Mutating an antibody against an archaeal CBS domain protein

The antibody Fv studied here covers a mixed surface on a CBS domain-containing protein from Archaea: a loop with exposed backbone, hydrophobic side chains and several charges, together with a neighbouring helix. All structures and binding effects described here come from computation, not from experiment.

Target sequence: MLVRDVMVNDVVSVDAEATLNETCRIMGEKHVGSVIVTKSGKPEGIFTERDLLSKVITKNVDIGRGRVKDYMSAPLTVIRPDYELKEAARAMTQLHIRRLPVVENDRLVGIITSSDIVRAIANDPLEI

Starting antibody: VH: EVQLVESGGGLVQPGGSLRLSCAASGFDLSYYYLHWVRQAPGKGLEWVASIIPNTGITSYADSVKGRFTISADTSKNTAYLQMNSLRAEDTAVYYCARDSGRFIGGGLFYWGQGTLVTVSS VL: DIQMTQSPSSLSASVGDRVTITCRASQSIGFDLAWYQQKPGKAPKLLIYSADILHSGVPSRFSGSRSGTDFTLTISSLQPEDFATYYCQQTLYSEDGVMTFGQGTKVEIK

Predicted starting complex, target first:
């Protein structure tokens, strides 16, 4: 079973030059706890609710002027869509991360999470 | 333009210490994995250590664990390798390298020109 | 630990030859392999990453492929500037920190 078979194709992202206010509004409207930050379609980082709390709110940053690229988490680790699920799971465990953006030809094509892998296992436990 | 410049190499006696520096330009060190790779004279490449400056997560080869410390000062855009308890087998050219910062399966995209460390009586 | 067994250790070839270098991983590493070129007195230069992706600015005569745990670097038509030492590297990240290189392949003029 490959990453492409399990990944979510419709990834919520924002441009690196977006303001924190625009970014937070998108997160709220799309009901997501994080967004992929891109520059010219290339994934550069991730901005999470934890980043908002620890880097923005507690530091009294002006969300109207601050740019998401300056407060995002980086580096962003990505994976190819033709990797096996077990390799994605290994990477998440070894790097202590719960999500991997999926990139093909320098473009964001999806995202896979540890929950997606668990769900795939639950639906087909003999694939493990 | 991305550049990495190593410095701090030299001659040192066994048991001594040196600190290597890797000055980065053309990118923000905070957002990339940084590595030290060494090459003994006439030998192949050996990975030494890695750092993720944002998180402070570090990794070391078994041959240097407990003796070497990788660190970064993001305000100076510079990484360091503190080398203690040096041995003759640590004699090598030491390269600083930046990975892709993105890909699992990515390589070391940018390399410095290296700095020579000689451990000899 | 993942061991990378690179072969041959050296080879002699003429300009225009097709050159093939192989690297075998001791266990599955997916596509987590890179290839480097190094000339004497110079830093290594990345050629191929993710097993088969050509790095920007590298000539198209270089290619990489994967078959299971066997990885191949191919130079389709050797040029004078291609006489160098080539290394593979296992690039699978882990907190245990082991990123291993093959021992190298020296490509010499015949």
């Amino acid at each position: 079973m490959l990453v492409r078979d399990v990944m979510v194709n419709d990834v919520v992202s924002v441009d690196a030059e977006a303001t924190l206010n625009e970014t937070c509004r998108i997160m709220g409207e799309k009901h997501v706890g994080s967004v992929i930050v891109t520059k010219s379609g290339k994934p550069e980082g991730i901005f999470t609710e934890r980043d908002l709390l620890s880097k923005v709110i507690t530091k009294n940053v002006d969300i109207g002027r601050g740019r998401v690229k300056d407060y995002m988490s980086a580096p962003l680790t990505v994976i190819r869509p033709d990797y096996e699920l077990k390799e994605a799971a290994r990477a998440m465990t070894q790097l202590h991360i719960r999500r991997l953006p999926v990139v093909e030809n320098d473009r964001l094509v999806g995202i896979i999470t540890s929950s997606d892998i668990v769900r795939a296992i639950a639906n087909d436990p003999l694939e493990i | 333009e991305v550049q990495l410049v190593e410095s701090g190499g030299g001659l040192v006696q066994p048991g001594g210490s040196l600190r290597l520096s890797c000055a980065a330009s053309g990118f923000d060190l905070s957002y990339y994995y940084l590595h030290w790779v060494r090459q003994a004279p006439g030998k192949g490449l050996e990975w030494v250590a890695s750092i993720i400056p944002n998180t402070g997560i570090t990794s070391y080869a078994d041959s240097v664990k407990g003796r070497f410390t990788i660190s970064a000062d993001t305000s100076k855009n510079t990484a360091y390798l503190q080398m203690n308890s040096l041995r003759a087998e640590d004699t090598a050219v030491y390269y600083c390298a930046r990975d892709s910062g993105r890909f699992i399966g990515g390589g070391l995209f940018y390399w410095g020109q290296g700095t020579l460390v000689t451990v000899s009586s | 630990d993942i061991q990378m067994t690179q072969s041959p250790s050296s080879l002699s070839a003429s300009v225009g030859d097709r050159v093939t270098i192989t690297c075998r991983a001791s266990q599955s590493i997916g596509f987590d392999l890179a290839w480097y070129q190094q000339k004497p007195g110079k830093a290594p230069k990345l050629l191929i990453y993710s097993a088969d992706i050509l790095h920007s600015g590298v000539p198209s005569r270089f290619s990489g492929s994967r078959s299971g745990t066997d990885f191949t670097l191919t130079i389709s038509s050797l040029q004078p500037e291609d006489f160098a030492t080539y290394y593979c590297q296992q690039t699978l990240y882990s907190e245990d920190g082991v990123m291993t290189f093959g021992q190298g392949t020296k490509v010499e003029i015949k």

Numbering is sequential along each chain. Antibody residues are marked heavy or light, and all others belong to the target. At the start, heavy R102 and heavy I104 in CDR-H3 form backbone hydrogen bonds with V78, while heavy F103 rests against it. Light F31 and light D32 meet Y83, and light D52 forms a salt bridge with R80. Each design is built from, and compared with, the best so far, called the template.

1. What does light G30D do in CDR-L1? Prediction: Binding is weaker in the model. The glycine only grazes E87, and the mutant cannot be placed reliably on the target. In this version of the loop, an acid near E87 may be unwelcome, but there are no new contacts to confirm that. The template stays.

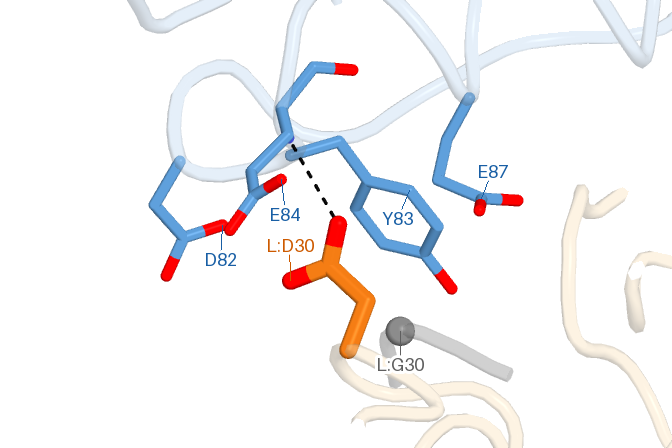
Light G30D near target D82, Y83, E84 and E87, with the old side chain gray, the new one orange and target residues blue. Each close-up shows one of several predicted models, with close polar atoms joined by dashes; the text follows the consensus of the predictions, so the two can differ.

2. How do heavy Y33F and heavy R102F fare together? Prediction: The design underperforms in silico and is dropped. In the template, heavy Y33 brushes L95 and heavy R102 pairs its backbone with V78. Both replacements remove hydrogen-bonding groups, but without a dependable structure for the mutant, the cause remains open.

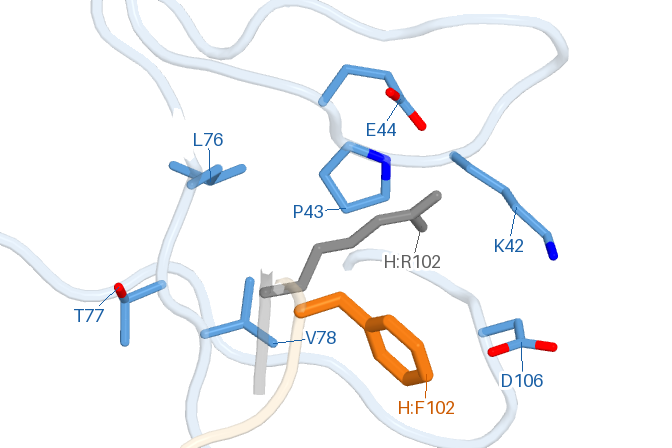
Heavy R102F beside target K42, P43, L76 and V78.

3. What follows from heavy Y31D with heavy I104V? Prediction: Predicted affinity increases, making this the template. Heavy D31 packs against A74 and P75, which the tyrosine hardly reaches. Heavy V104 keeps the backbone bonds to V78 and Y83 and the packing against I79, Y83 and A91, while exchanging T77 for L100. Light Y93 gains a backbone hydrogen bond to Q94. The smaller side chains may let the antibody settle more snugly, though neither is tested alone.

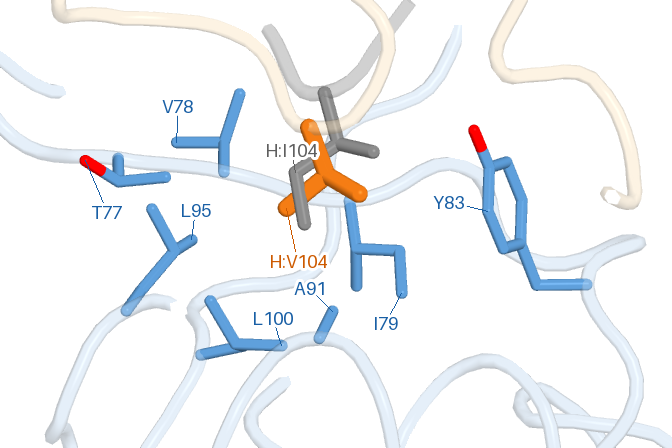
Heavy I104V among target T77, V78, I79, Y83, A91 and L100.

4. What if heavy R102Y joins light G30D, F31L and Y93L? Prediction: Predicted binding is stronger, and all four are carried forward. Heavy Y102 preserves the arginine's bonds to the P43 and V78 backbones and adds packing against K42, P43, L76 and V78, a patch that plausibly suits a broad ring. Light D30 trades glycine's backbone bond to E87 for contact with Y83 and E84 and a hydrogen bond to the E84 backbone, despite the like charge of E87 nearby. Light L31 still covers R80, D82 and Y83, while light L93 stays against A91 and Q94 but loses the bond to Q94. Elsewhere, light S50 bonds to Y83, light I53 meets R80, light D32 nears E87, and heavy V104 stops packing against Y83 and L100. No single mutation can take the credit. Given design 1, light G30D is either context-dependent or outweighed by its partners.

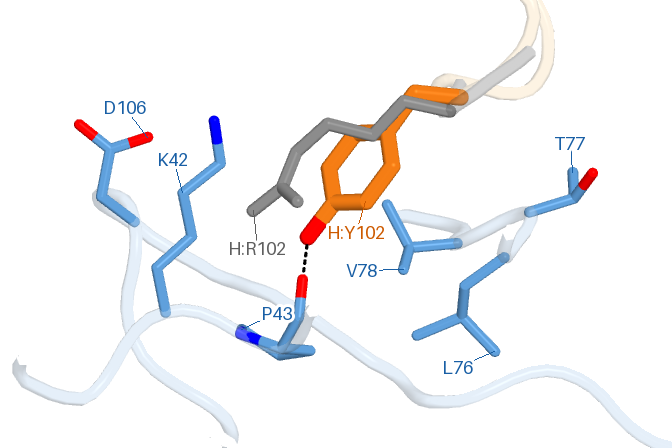
Heavy R102Y beside target K42, P43, L76 and V78.

5. Does light S94T in CDR-L3 matter? Prediction: Predicted affinity is essentially unchanged, so the template stays. Serine skims Q94, and threonine skims both R90 and Q94. The added methyl group seems too peripheral to contribute.

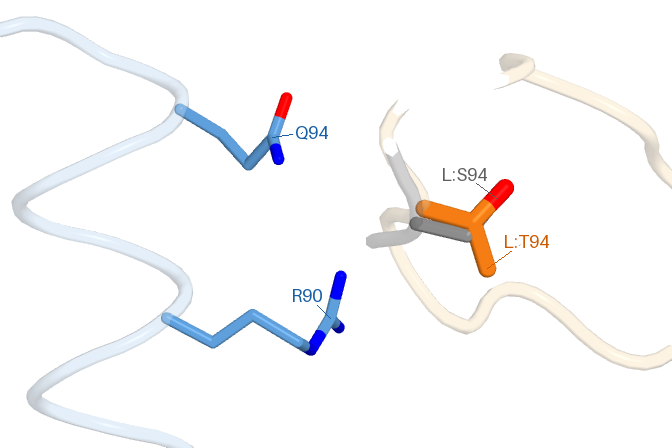
Light S94T near target R90 and Q94.

6. What is the effect of light D32N? Prediction: The predicted effect is neutral, and the mutation is not kept. Asparagine retains the hydrogen bond and packing with Y83 while removing a negative charge near E87. That repulsion apparently costs little.

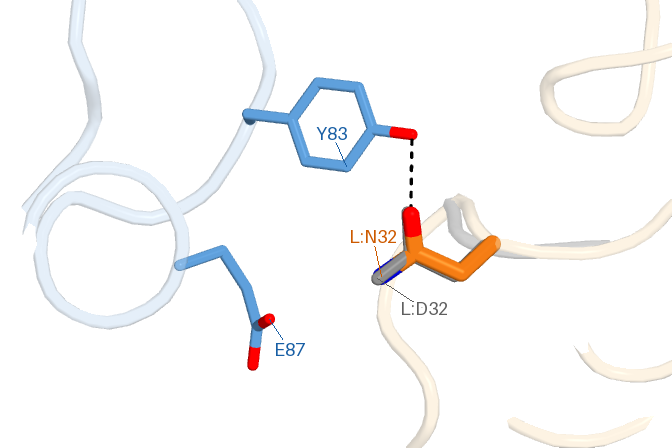
Light D32N with target Y83 and E87.

7. How does the model respond to heavy F103L with light E95L? Prediction: Predicted binding is much weaker, and the template stands. Leucine, like phenylalanine, packs against V78, while light L95 gives up the glutamate's faint contact with Q94. Heavy Y102 loses its P43 bond and L76 packing, and light S50 loses its Y83 bond. Either mutation might disturb the seating of nearby loops.

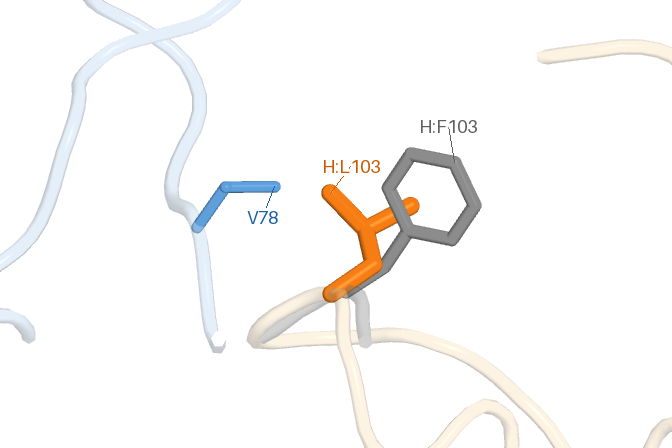
Heavy F103L beside target V78.

8. What about heavy Y32T with heavy V104P? Prediction: The design is far less likely to bind, by the model, and is discarded. No trustworthy complex emerges. In the template, heavy Y32 merely brushes P75, whereas heavy V104 packs against I79 and A91 and bonds through its backbone to V78 and Y83. Proline lacks an amide hydrogen and restricts the backbone, making it the likelier, though unproven, cause.

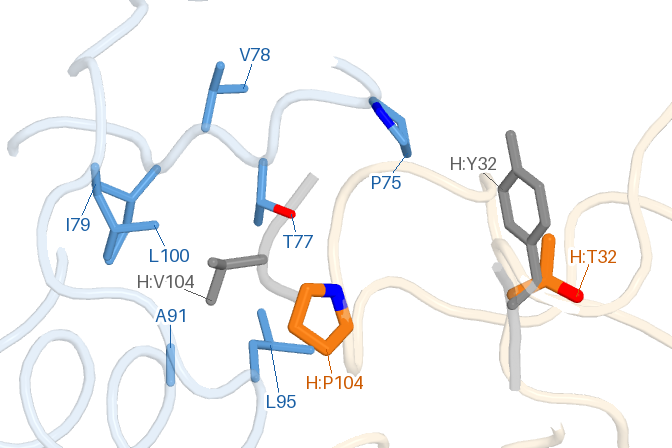
Heavy V104P and Y32T laid onto the template's pose, near target P75, V78, I79 and A91.

9. What does heavy F103Y do? Prediction: It outperforms the template in silico and replaces it. The ring remains against V78, and tyrosine adds a hydrogen bond to D106. As this is the only mutation, the gain probably comes from the new hydroxyl reaching that acidic residue.

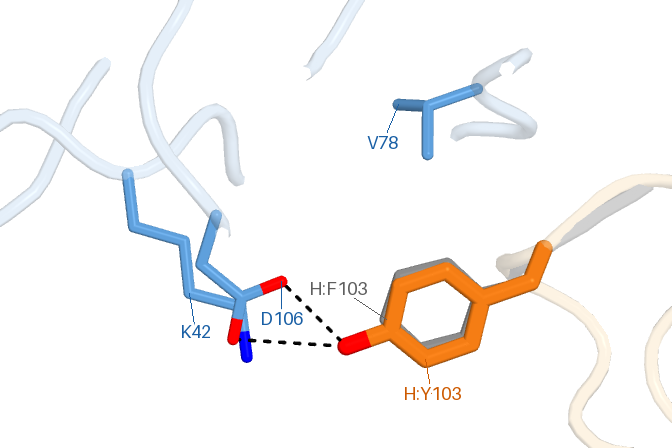
Heavy F103Y with target K42, V78 and D106.

10. How does heavy G105A combine with light L92V, L93A and S94G? Prediction: Predicted affinity decreases sharply, so none is kept. Light A93 has only a backbone bond to R90, where leucine packs against R90, A91 and Q94. Light V92 still meets R90, light G94 remains marginal, and heavy A105 loses glycine's slight touch on Y83. Heavy Y33 and heavy T55 gain contact with L95 and H96 respectively, but light S50 loses its Y83 bond. Reduced packing on the helix is a plausible cause, although it is not isolated.

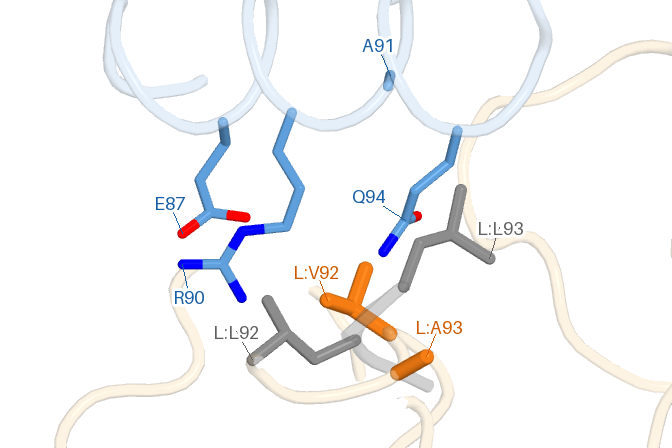
Light L93A and L92V near target E87, R90, A91 and Q94.

11. What happens with heavy G101I and light D32N? Prediction: The predicted effect is negative, leaving the template in place. Glycine lightly touches P75, L76 and T77, while isoleucine packs against P75 and makes a backbone bond to T77. Light N32 holds Y83 as the aspartate does, and contacts appear elsewhere with Y83, E87 and Q94. These gains do not explain the decline. Since light D32N alone is neutral on an earlier template, lost glycine flexibility may be responsible.

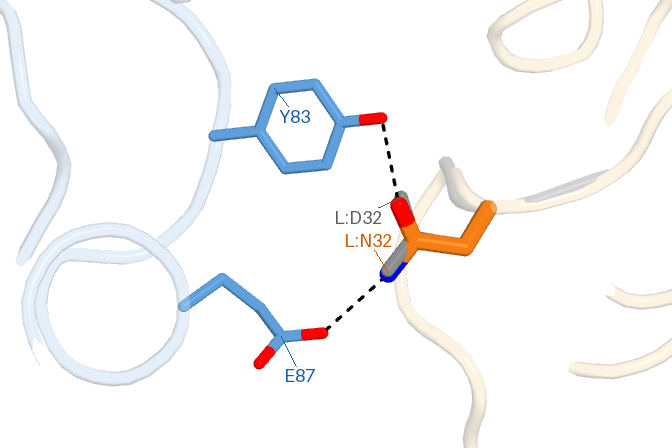
Light D32N beside target Y83 and E87.

12. Where do heavy Y102V and V104L lead? Prediction: The design underperforms badly in silico and is set aside. Both positions keep their backbone bonds with V78, but heavy V102 loses the tyrosine's contacts with K42, P43 and L76. Heavy L104 adds T77 and Y83 contacts, while light S50 loses its Y83 bond. Removing the ring probably hurts, though the leucine may also fit poorly.

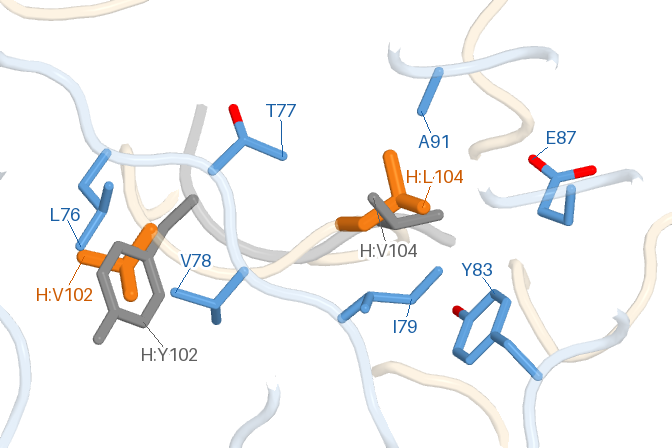
Heavy V104L and Y102V among target L76, T77, V78, I79, Y83 and A91.

13. What results from pairing light D32N with light S94T? Prediction: Predicted binding is weaker, so the template remains. Light N32 keeps its Y83 contacts without the charge near E87, and light T94 stays at the fringe of R90 and Q94. Heavy Y33 gains a bond to the Q94 backbone and light D30 meets E87, but the bond from light S50 to Y83 disappears. That loss may explain why mutations that are separately neutral on an earlier template are unfavorable here.

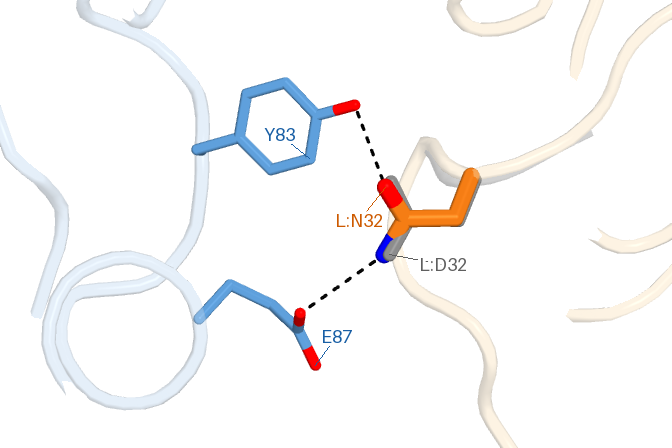
Light D32N next to target Y83 and E87.

14. How do heavy T55I and light S94T perform? Prediction: The design is about as likely to bind as the template, by the model, and is not adopted. Heavy I55 in CDR-H2 packs against L95 and H96, where threonine has no lasting contact. Light T94 skims R90 as well as Q94. The extra contact brings no evident benefit.

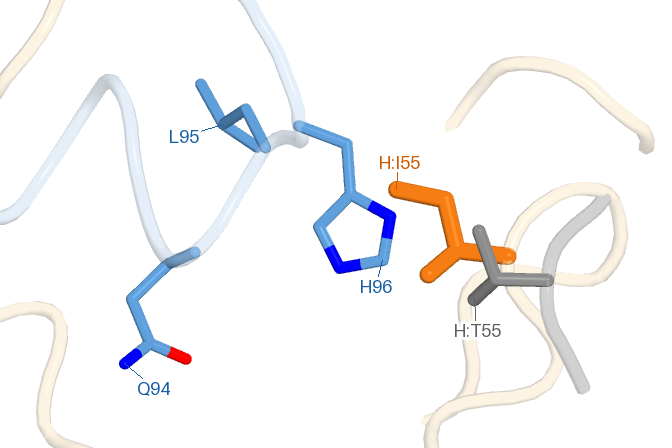
Heavy T55I near target Q94, L95 and H96.

The best overall is design 9, carrying heavy Y31D, R102Y, F103Y and I104V with light G30D, F31L and Y93L. Its predicted binding is much stronger than that of the starting antibody, and its interface is modelled with confidence.

Final antibody: VH: EVQLVESGGGLVQPGGSLRLSCAASGFDLSDYYLHWVRQAPGKGLEWVASIIPNTGITSYADSVKGRFTISADTSKNTAYLQMNSLRAEDTAVYYCARDSGYYVGGGLFYWGQGTLVTVSS VL: DIQMTQSPSSLSASVGDRVTITCRASQSIDLDLAWYQQKPGKAPKLLIYSADILHSGVPSRFSGSRSGTDFTLTISSLQPEDFATYYCQQTLLSEDGVMTFGQGTKVEIK

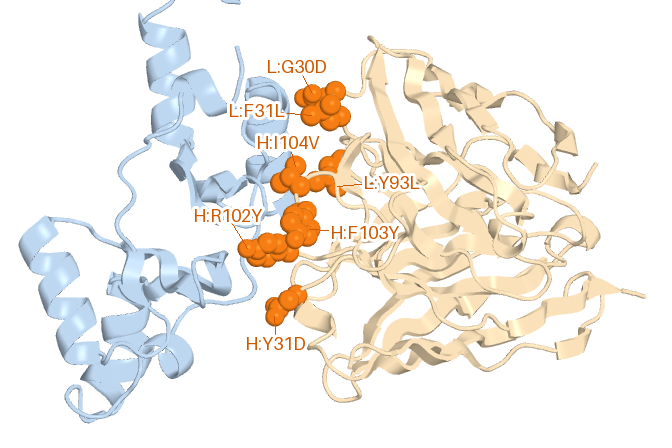
The whole final complex, with the target pale blue, the antibody pale orange and side chains that differ from the start as orange spheres.

For this target, the predictions favor a CDR-H3 that pairs its backbone with V78. They favor tyrosine at heavy 102 to cover K42, P43 and L76, tyrosine at heavy 103 to reach D106, and a compact hydrophobic residue such as valine at heavy 104 against I79 and A91. Only the gain at heavy 103 is isolated by a single mutation.

On the light chain, the favored arrangement places hydrogen-bonding side chains at light 32 and 50 beside Y83, an acid at light 52 opposite R80, and leucines at light 92 and 93 against the helix. The predictions argue against proline at heavy 104, bulk at heavy 101, and shrinking heavy 102, heavy 103 or light 93, although each warning rests on combined mutations. Loss of the bond from light S50 to Y83 repeatedly accompanies weaker predicted binding, so preserving it looks more useful than adding contacts at the rim.